The target is the bacillithiol system redox-active protein YtxJ from Cytophagales, or possibly one domain of it.

Target sequence: MFKNLFGSGSEKKSTKSIPWETLQTAAQFGELISSSQKQPVLIFKHSTRCAVSVSVLARLEQSWEAEEMKGIKPYFLDLIRFREVSDLVAEKLKILHESPQVILVLNGEAFYEDSHYGILYEEIKAALANA

Starting nanobody binder, numbered sequentially along the chain: QVQLVESGGGLVQAGGSLRLACIASGRTSDIYAMAWFRQAPGKEREFVAAIRLSSDSTYYGESVKGRFTISRDNAKNTVYLQMNRLKPEDTAVYFCAALTGRGPVGVLERNYDFWGQGTQVTVSS

Predicted structure:
């Protein structure tokens, strides 16, 4: 969950941990786009003000299989705190914003996105297999 | 498996209004988003407006923001484009588009997998 990005303070060691990179600046978005030339990148846009976003993130982390996802680079974007970066993502990838939202990027282009309760690990995995 | 039929186009004086309709039929439960695009002669197809059917979130191209409104009528699987304060530069063929596939909901033609035949809108000065 979100706490796994900021430390090891969790009482439960069995939680599957997504190895999030942070997306908080335009420079980090540039790095993301460069990385997408070599491997698929996942962007998760999280809203701390939205119960759906909290629930969906927890479900995604619970479903995550690290071995299946070792070839992708996951980025975490707090869209409440970093609204300008969230706007930049939508603008540069030519997609319509949602909250929460997952986006898959390859070669600088979005090739999959979903939002709200449509964010499902198996759908992300299927999209990666078709990339 | 999804068919889209546009209607409501025609000739109108500058400053006037038109309302376009797009009626979806077939497997309409698979539609995730609907959009309007337009194409003026000799120009590329331009994004006008979109609506996500799951959230009713709406989006507009910069040239139409504040003048056009996209909406829907769930009872008929119909999406509307209300076009107010029309200008000669709004003259184009207007196309309805739908997304049912796994692609992103975006502002690009290739984001949408079903298209109507288009309806002509002509705005005279």
């Amino acid at each position: 969950m979100f706490k796994n990005l900021f430390g090891s303070g969790s009482e439960k060691k069995s939680t599957k941990s997504i190895p999030w990179e942070t997306l908080q600046t335009a420079a980090q978005f540039g790095e993301l786009i460069s990385s997408s030339q070599k491997q698929p990148v996942l962007i998760f846009k999280h809203s701390t003000r939205c119960a759906v976003s909290v629930s969906v993130l927890a479900r995604l982390e619970q479903s995550w299989e690290a071995e299946e996802m070792k070839g992708i680079k996951p980025y975490f974007l707090d869209l409440i705190r970093f609204r300008e970066v969230s706007d930049l993502v939508a603008e540069k990838l030519k997609i319509l914003h949602e909250s929460p939202q997952v986006i898959l990027v390859l070669n600088g282009e979005a090739f999959y996105e979903d939002s709200h309760y449509g964010i499902l690990y198996e759908e992300i995995k299927a999209a990666l297999a078709n990339a | 498996q999804v068919q889209l039929v546009e209607s409501g186009g025609g000739l109108v004086q500058a400053g006037g209004s038109l309302r376009l309709a797009c009626i979806a039929s077939g497997r309409t439960s698979d539609i995730y988003a609907m959009a309007w695009f337009r194409q003026a002669p000799g120009k590329e197809r331009e994004f006008v407006a979109a609506i996500r059917l799951s959230s009713d979130s709406t989006y507009y191209g910069e040239s139409v923001k504040g003048r056009f409104t996209i909406s829907r009528d769930n009872a008929k699987n119909t999406v509307y484009l209300q076009m107010n304060r029309l200008k000669p530069e709004d003259t184009a063929v207007y196309f309805c588009a739908a997304l049912t596939g796994r692609g992103p909901v975006g502002v690009l033609e290739r984001n949408y997998d079903f298209w109507g035949q288009g309806t002509q809108v002509t705005v005279s000065s």

Every structure and binding outcome described here is computed rather than measured.

With Y59F installed in CDR2, the binder is predicted to be far inferior to the starting design. Tyr59 lies against target Leu96 and hydrogen-bonds to the backbone of target His97. Phenylalanine keeps the packing but has no hydroxyl to make that bond, which suggests that a ring in this setting needs its polar anchor. The starting design remains the parent, the best design so far and the base for further edits.

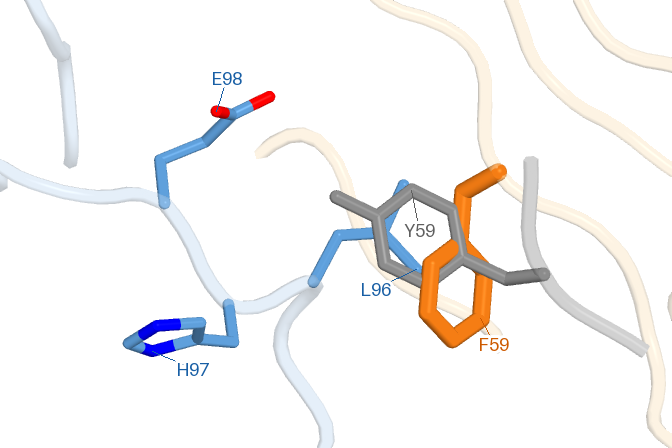
Y59F beside target Leu96, His97 and Glu98, with the old side chain in gray, the new one in orange and target residues in blue. Each close-up shows one of several predicted models, with close polar atoms joined by dashes; the text follows the consensus of the predictions, so the two can differ.

The binder with V105F, in CDR3, underperforms the parent in the prediction. Val105 pairs backbone to backbone with target Leu96, rests against its side chain, and hydrogen-bonds through its own backbone to target Glu113. Phe105 keeps both Leu96 contacts but loses the Glu113 bond. Binder Val107 gains packing with Leu96, while binder Arg52 loses a bond to the Leu96 backbone and binder Pro104 comes away from Glu113. The lost hydrogen bonds probably outweigh the added packing, and the edit is dropped.

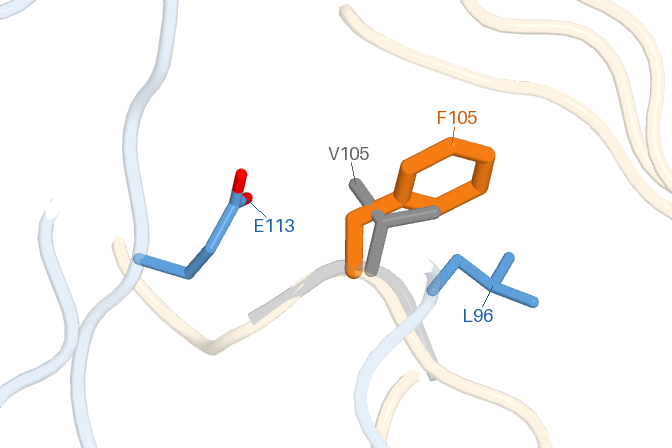
V105F with target Leu96 and Glu113.

The variant combining S55E and Y59W in CDR2 with V107L and L108I in CDR3 shows greatly reduced predicted binding. It cannot be placed reliably on the target. Glu55 could bring a negative charge near target Glu98, Trp59 lacks the tyrosine hydroxyl, and the CDR3 edits reshape both side chains lying against target Lys94. Any of these could be responsible, and none is kept.

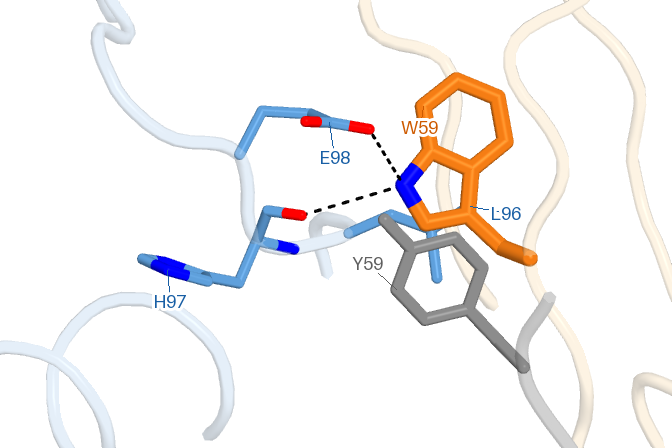
Y59W with target Leu96, His97 and Glu98.

With V105A introduced, the binder's predicted affinity for the target rises. Alanine preserves both hydrogen bonds, to target Leu96 and Glu113, and still touches the Leu96 side chain. Valine's branches therefore seem dispensable. The contacts do not explain the gain, since the only difference is that binder Pro104 loses its packing against target Ile95. This variant becomes the parent.

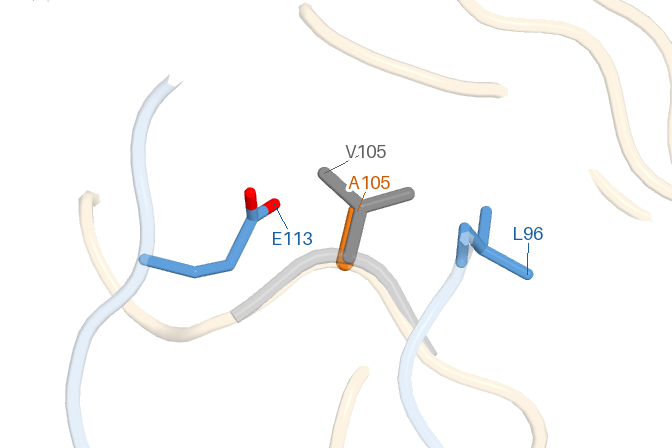
V105A with target Leu96 and Glu113.

I'd call R102M, in CDR3, a predicted loser for binding the target. Arg102 forms a salt bridge with Glu123 on a target helix. Methionine is long and flexible but uncharged, and instead settles against target Tyr112, Ala126 and Ala127. That nonpolar contact apparently does not repay the lost charge pair, so Arg102 stays.

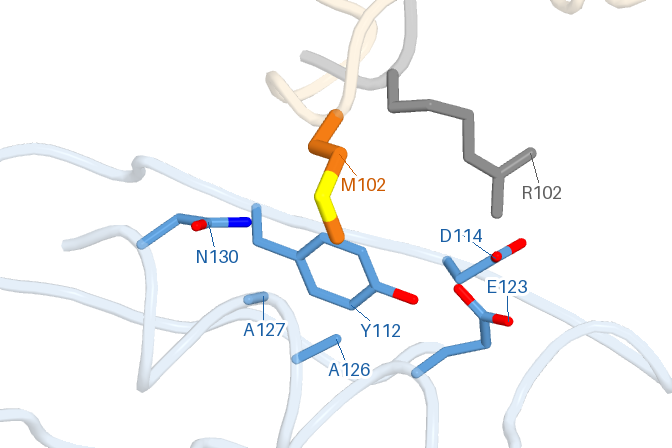
R102M with target Tyr112, Asp114, Glu123, Ala126, Ala127 and Asn130.

With G106F installed in CDR3, the binder is expected to prove much weaker than the parent. Gly106 only grazes target Lys94, Ile95 and Leu96, but it lies between two binder residues that pair with the backbone of that loop. The variant yields no dependable complex. Glycine may supply a close approach or a backbone shape that phenylalanine cannot, and it is retained.

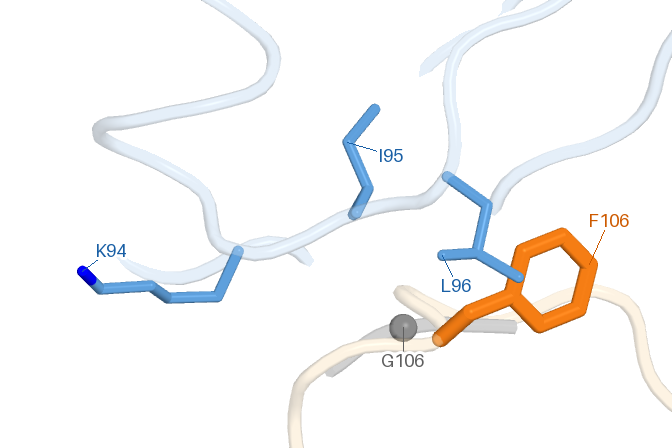
G106F laid onto the earlier design's pose, with target Lys94, Ile95 and Leu96.

The binder with Y32R in CDR1, S57N and Y59G in CDR2, and A105Y in CDR3 is predicted to outbind the parent. Tyr32 only skims target Glu113 and Asp114, whereas Arg32 forms a salt bridge with Asp114. Asn57 trades serine's hydrogen bond to target Glu98 for packing against it. Gly59 gives up tyrosine's packing and its bonds to target His97 and Glu98, leaving only slight contact with target Leu96. Tyr105 keeps both backbone bonds and spans Leu96 and Glu98.

Elsewhere, binder framework residue Phe47 now meets target Leu96, and binder Arg52 exchanges its bond to the Leu96 backbone for a salt bridge to target Asp114 and a hydrogen bond to target Ser115. Tyr105 may be taking over space vacated by Tyr59, which would reconcile this result with the earlier single edits at both positions. No one edit can be credited, and all four pass into the new parent.

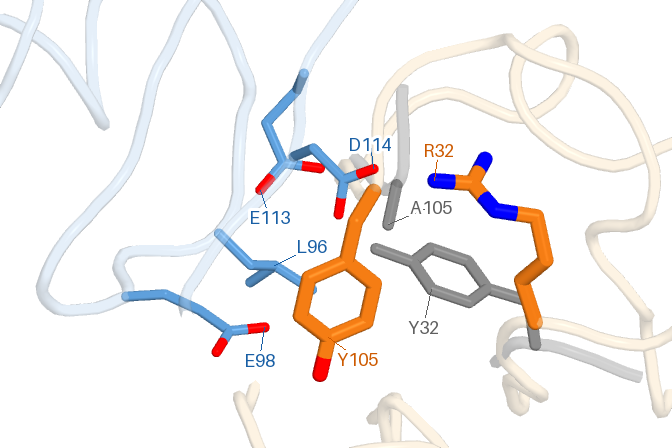
A105Y and Y32R with target Leu96, Glu98, Glu113 and Asp114.

The L108A variant shows reduced binding in the prediction. Leu108, in CDR3, rests against target Lys94, whose long hydrocarbon stem can serve as a nonpolar surface. Alanine hardly reaches it, and a hydrogen bond from binder Ser55 to target Glu98 also disappears. The lost packing is the likelier direct cause, and the parent keeps leucine.

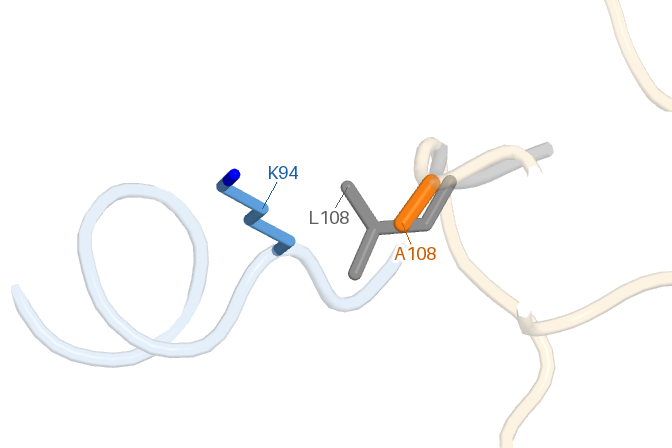
L108A with target Lys94.

With N57S, P104G, Y105I and V107P introduced, predicted affinity falls sharply. Ser57 gains hydrogen bonds to target Glu98 and the backbone of target His97, but CDR3 gives up a good deal. Gly104 loses proline's packing against target Ala110 and Phe111. Ile105 keeps the backbone bonds but no longer reaches Glu98. Pro107, which has no amide hydrogen, loses the backbone bond to target Lys94 as well as contact with target Leu96. Binder Phe47 also leaves Leu96, and binder Arg52 lets go of target Asp114 and Ser115. A loosened CDR3 is a plausible cause, though the edits cannot be separated. All are discarded.

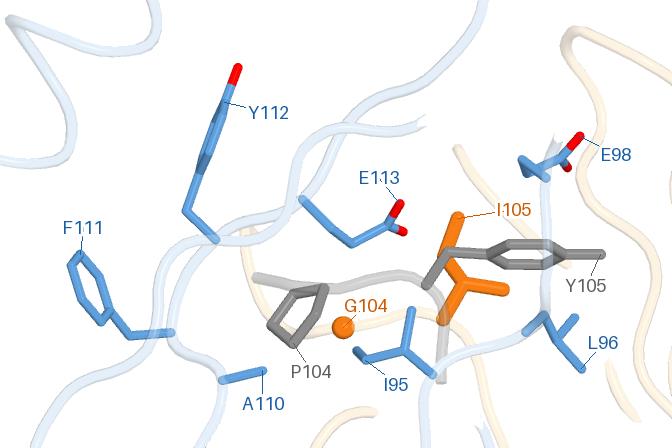
Y105I and P104G with target Ile95, Leu96, Glu98, Ala110, Phe111, Tyr112 and Glu113.

I'd call the combination of R52H, R102W, P104Y and Y105H a heavy loser for predicted binding. It removes two arginines that pair with target Glu98, Glu113, Asp114 and Glu123, puts a large ring in place of the compact proline, and replaces the tyrosine over target Leu96. No trustworthy binding geometry emerges, so lost charge cannot be told apart from poor fit. The parent stands.

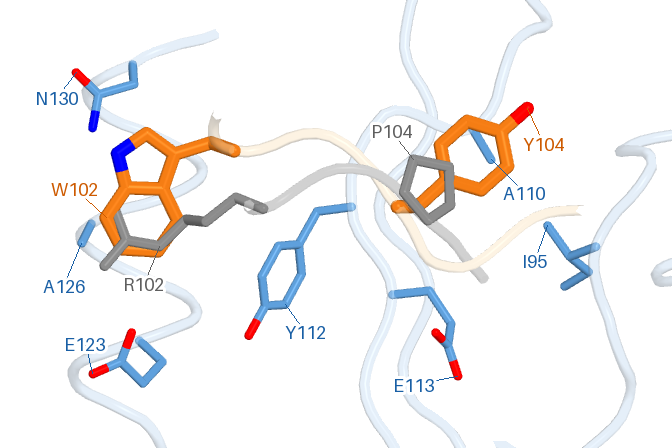
P104Y and R102W with target Ile95, Ala110, Tyr112, Glu113, Glu123, Ala126 and Asn130.

With Y105K installed, the binder is predicted to be a far poorer one. Lysine makes a salt bridge with target Glu98 and keeps the backbone bond to target Glu113, but loses both the backbone pairing and the packing with target Leu96. Binder Arg52 also loses its packing against Glu98, and binder Ser55 its hydrogen bond there. Holding Leu96 seems to matter more at this position than adding a charge pair, so tyrosine stays.

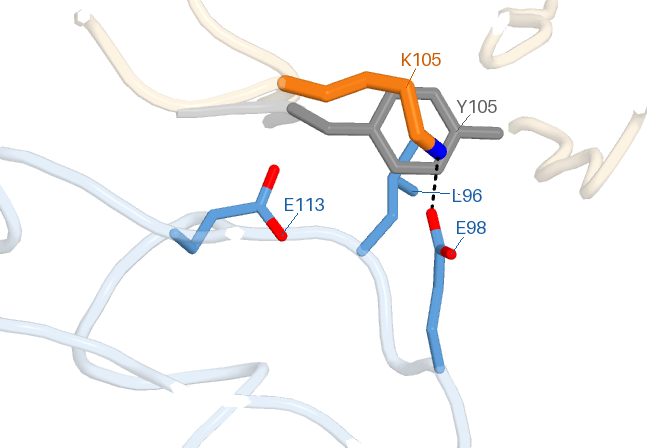
Y105K with target Leu96, Glu98 and Glu113.

The binder with R52M, in CDR2, roughly matches the parent in predicted binding. Arg52 forms salt bridges with target Glu98, Glu113 and Asp114 and a hydrogen bond to target Ser115, while methionine keeps only the packing against Glu98. Other binder residues appear to compensate: Arg32 picks up Glu113, Arg102 picks up Asp114, and Asn57 hydrogen-bonds to Glu98. With no clear gain, the edit is not carried forward.

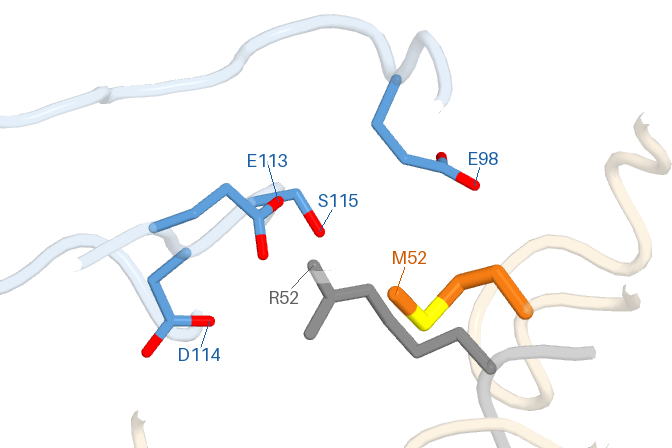
R52M with target Glu98, Glu113, Asp114 and Ser115.

The R52V variant shows much lower predicted binding. Its position on the target is too uncertain to read contacts from. Since uncharged methionine is tolerated, lost charge alone is an unlikely explanation. Short, branched valine may fail to reach target Glu98 or may disturb CDR2. Arg52 is retained.

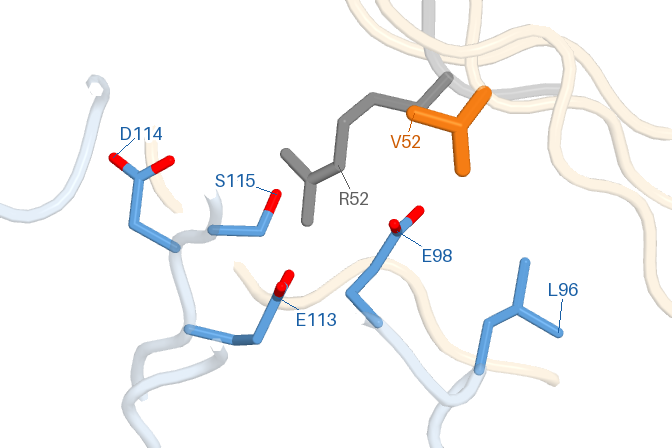
R52V with target Leu96, Glu98, Glu113, Asp114 and Ser115.

With A50V, N57T, P104S and R110N introduced, computed affinity drops steeply. In CDR2, the edits add bulk near target Leu96 and alter a side chain resting on target Glu98. In CDR3, they remove the proline that meets target Ala110 and Phe111 and the arginine that pairs with target Glu109. The variant has no credible modelled complex and the cause remains open, so all four are left behind.

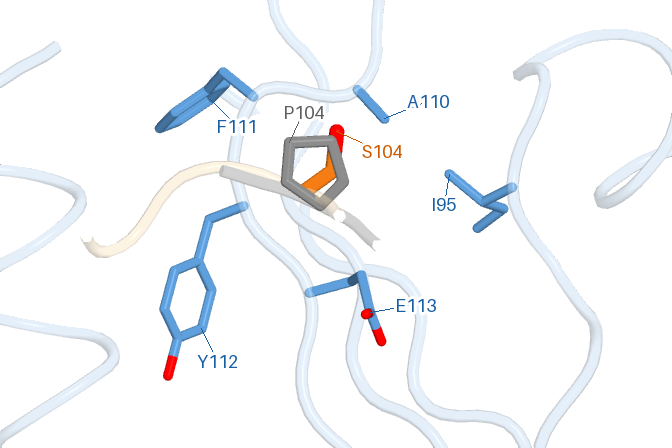
P104S with target Ile95, Ala110, Phe111, Tyr112 and Glu113.

I'd call S55N about neutral for predicted binding. Ser55, in CDR2, hydrogen-bonds to target Glu98, and the longer asparagine keeps that bond while adding one to target His116. The extra bond brings no evident benefit, perhaps because it merely replaces bonds to water. The parent is unchanged.

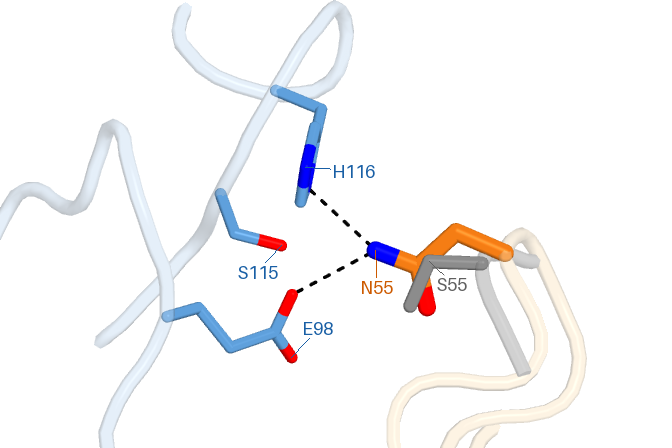
S55N with target Glu98, Ser115 and His116.

With L108W installed, the binder is expected to prove markedly inferior. Tryptophan lies against target Lys94 just as leucine does, so the contacts do not account for the loss. Taken with L108A, the result suggests that this site suits a medium-sized aliphatic side chain, and leucine stays.

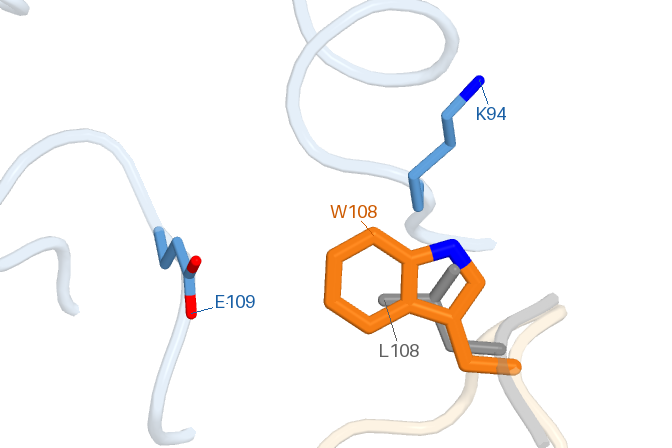
L108W with target Lys94 and Glu109.

The best design carries Y32R, S57N, Y59G and V105Y relative to the start, the last reached by way of alanine. It is predicted to bind far better than the starting design, and its interface is modelled with confidence.

Final sequence: QVQLVESGGGLVQAGGSLRLACIASGRTSDIRAMAWFRQAPGKEREFVAAIRLSSDNTGYGESVKGRFTISRDNAKNTVYLQMNRLKPEDTAVYFCAALTGRGPYGVLERNYDFWGQGTQVTVSS

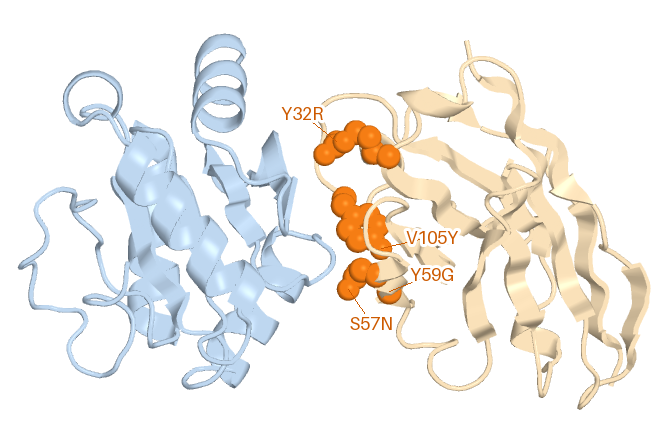
The whole final complex, with the target in pale blue, the binder in pale orange and side chains that differ from the start as orange spheres.

The predictions favor a binder whose CDR3 backbone pairs with the target loop, residue 105 with Leu96 and residue 107 with Lys94, while the backbone of 105 also bonds to target Glu113. On the binder, they favor glycine at 106, leucine at 108 and nonpolar cover for target Leu96 from Phe47, Tyr105 and Val107. Alanine at 105 does well alongside Tyr59, and tyrosine at 105 does well in a set that includes Gly59. Binder Pro104, against target Ala110 and Phe111, is worth keeping, although it is never changed alone.

Around this core, the predictions favor arginines facing the target's acidic residues: binder Arg102 for Glu123 and, with less direct evidence, Arg32 for Asp114 and Arg110 for Glu109. Binder position 52 appears to need a long side chain, arginine or methionine, and 55 accepts serine or asparagine as a partner for target Glu98. The edits to avoid are bulk at 106, a much smaller or larger residue at 108, valine at 52, lysine at 105, loss of the charge at 102, and phenylalanine at 59 or 105 in the starting background. Added contacts are not expected to help when they cost the backbone pairing with the target loop.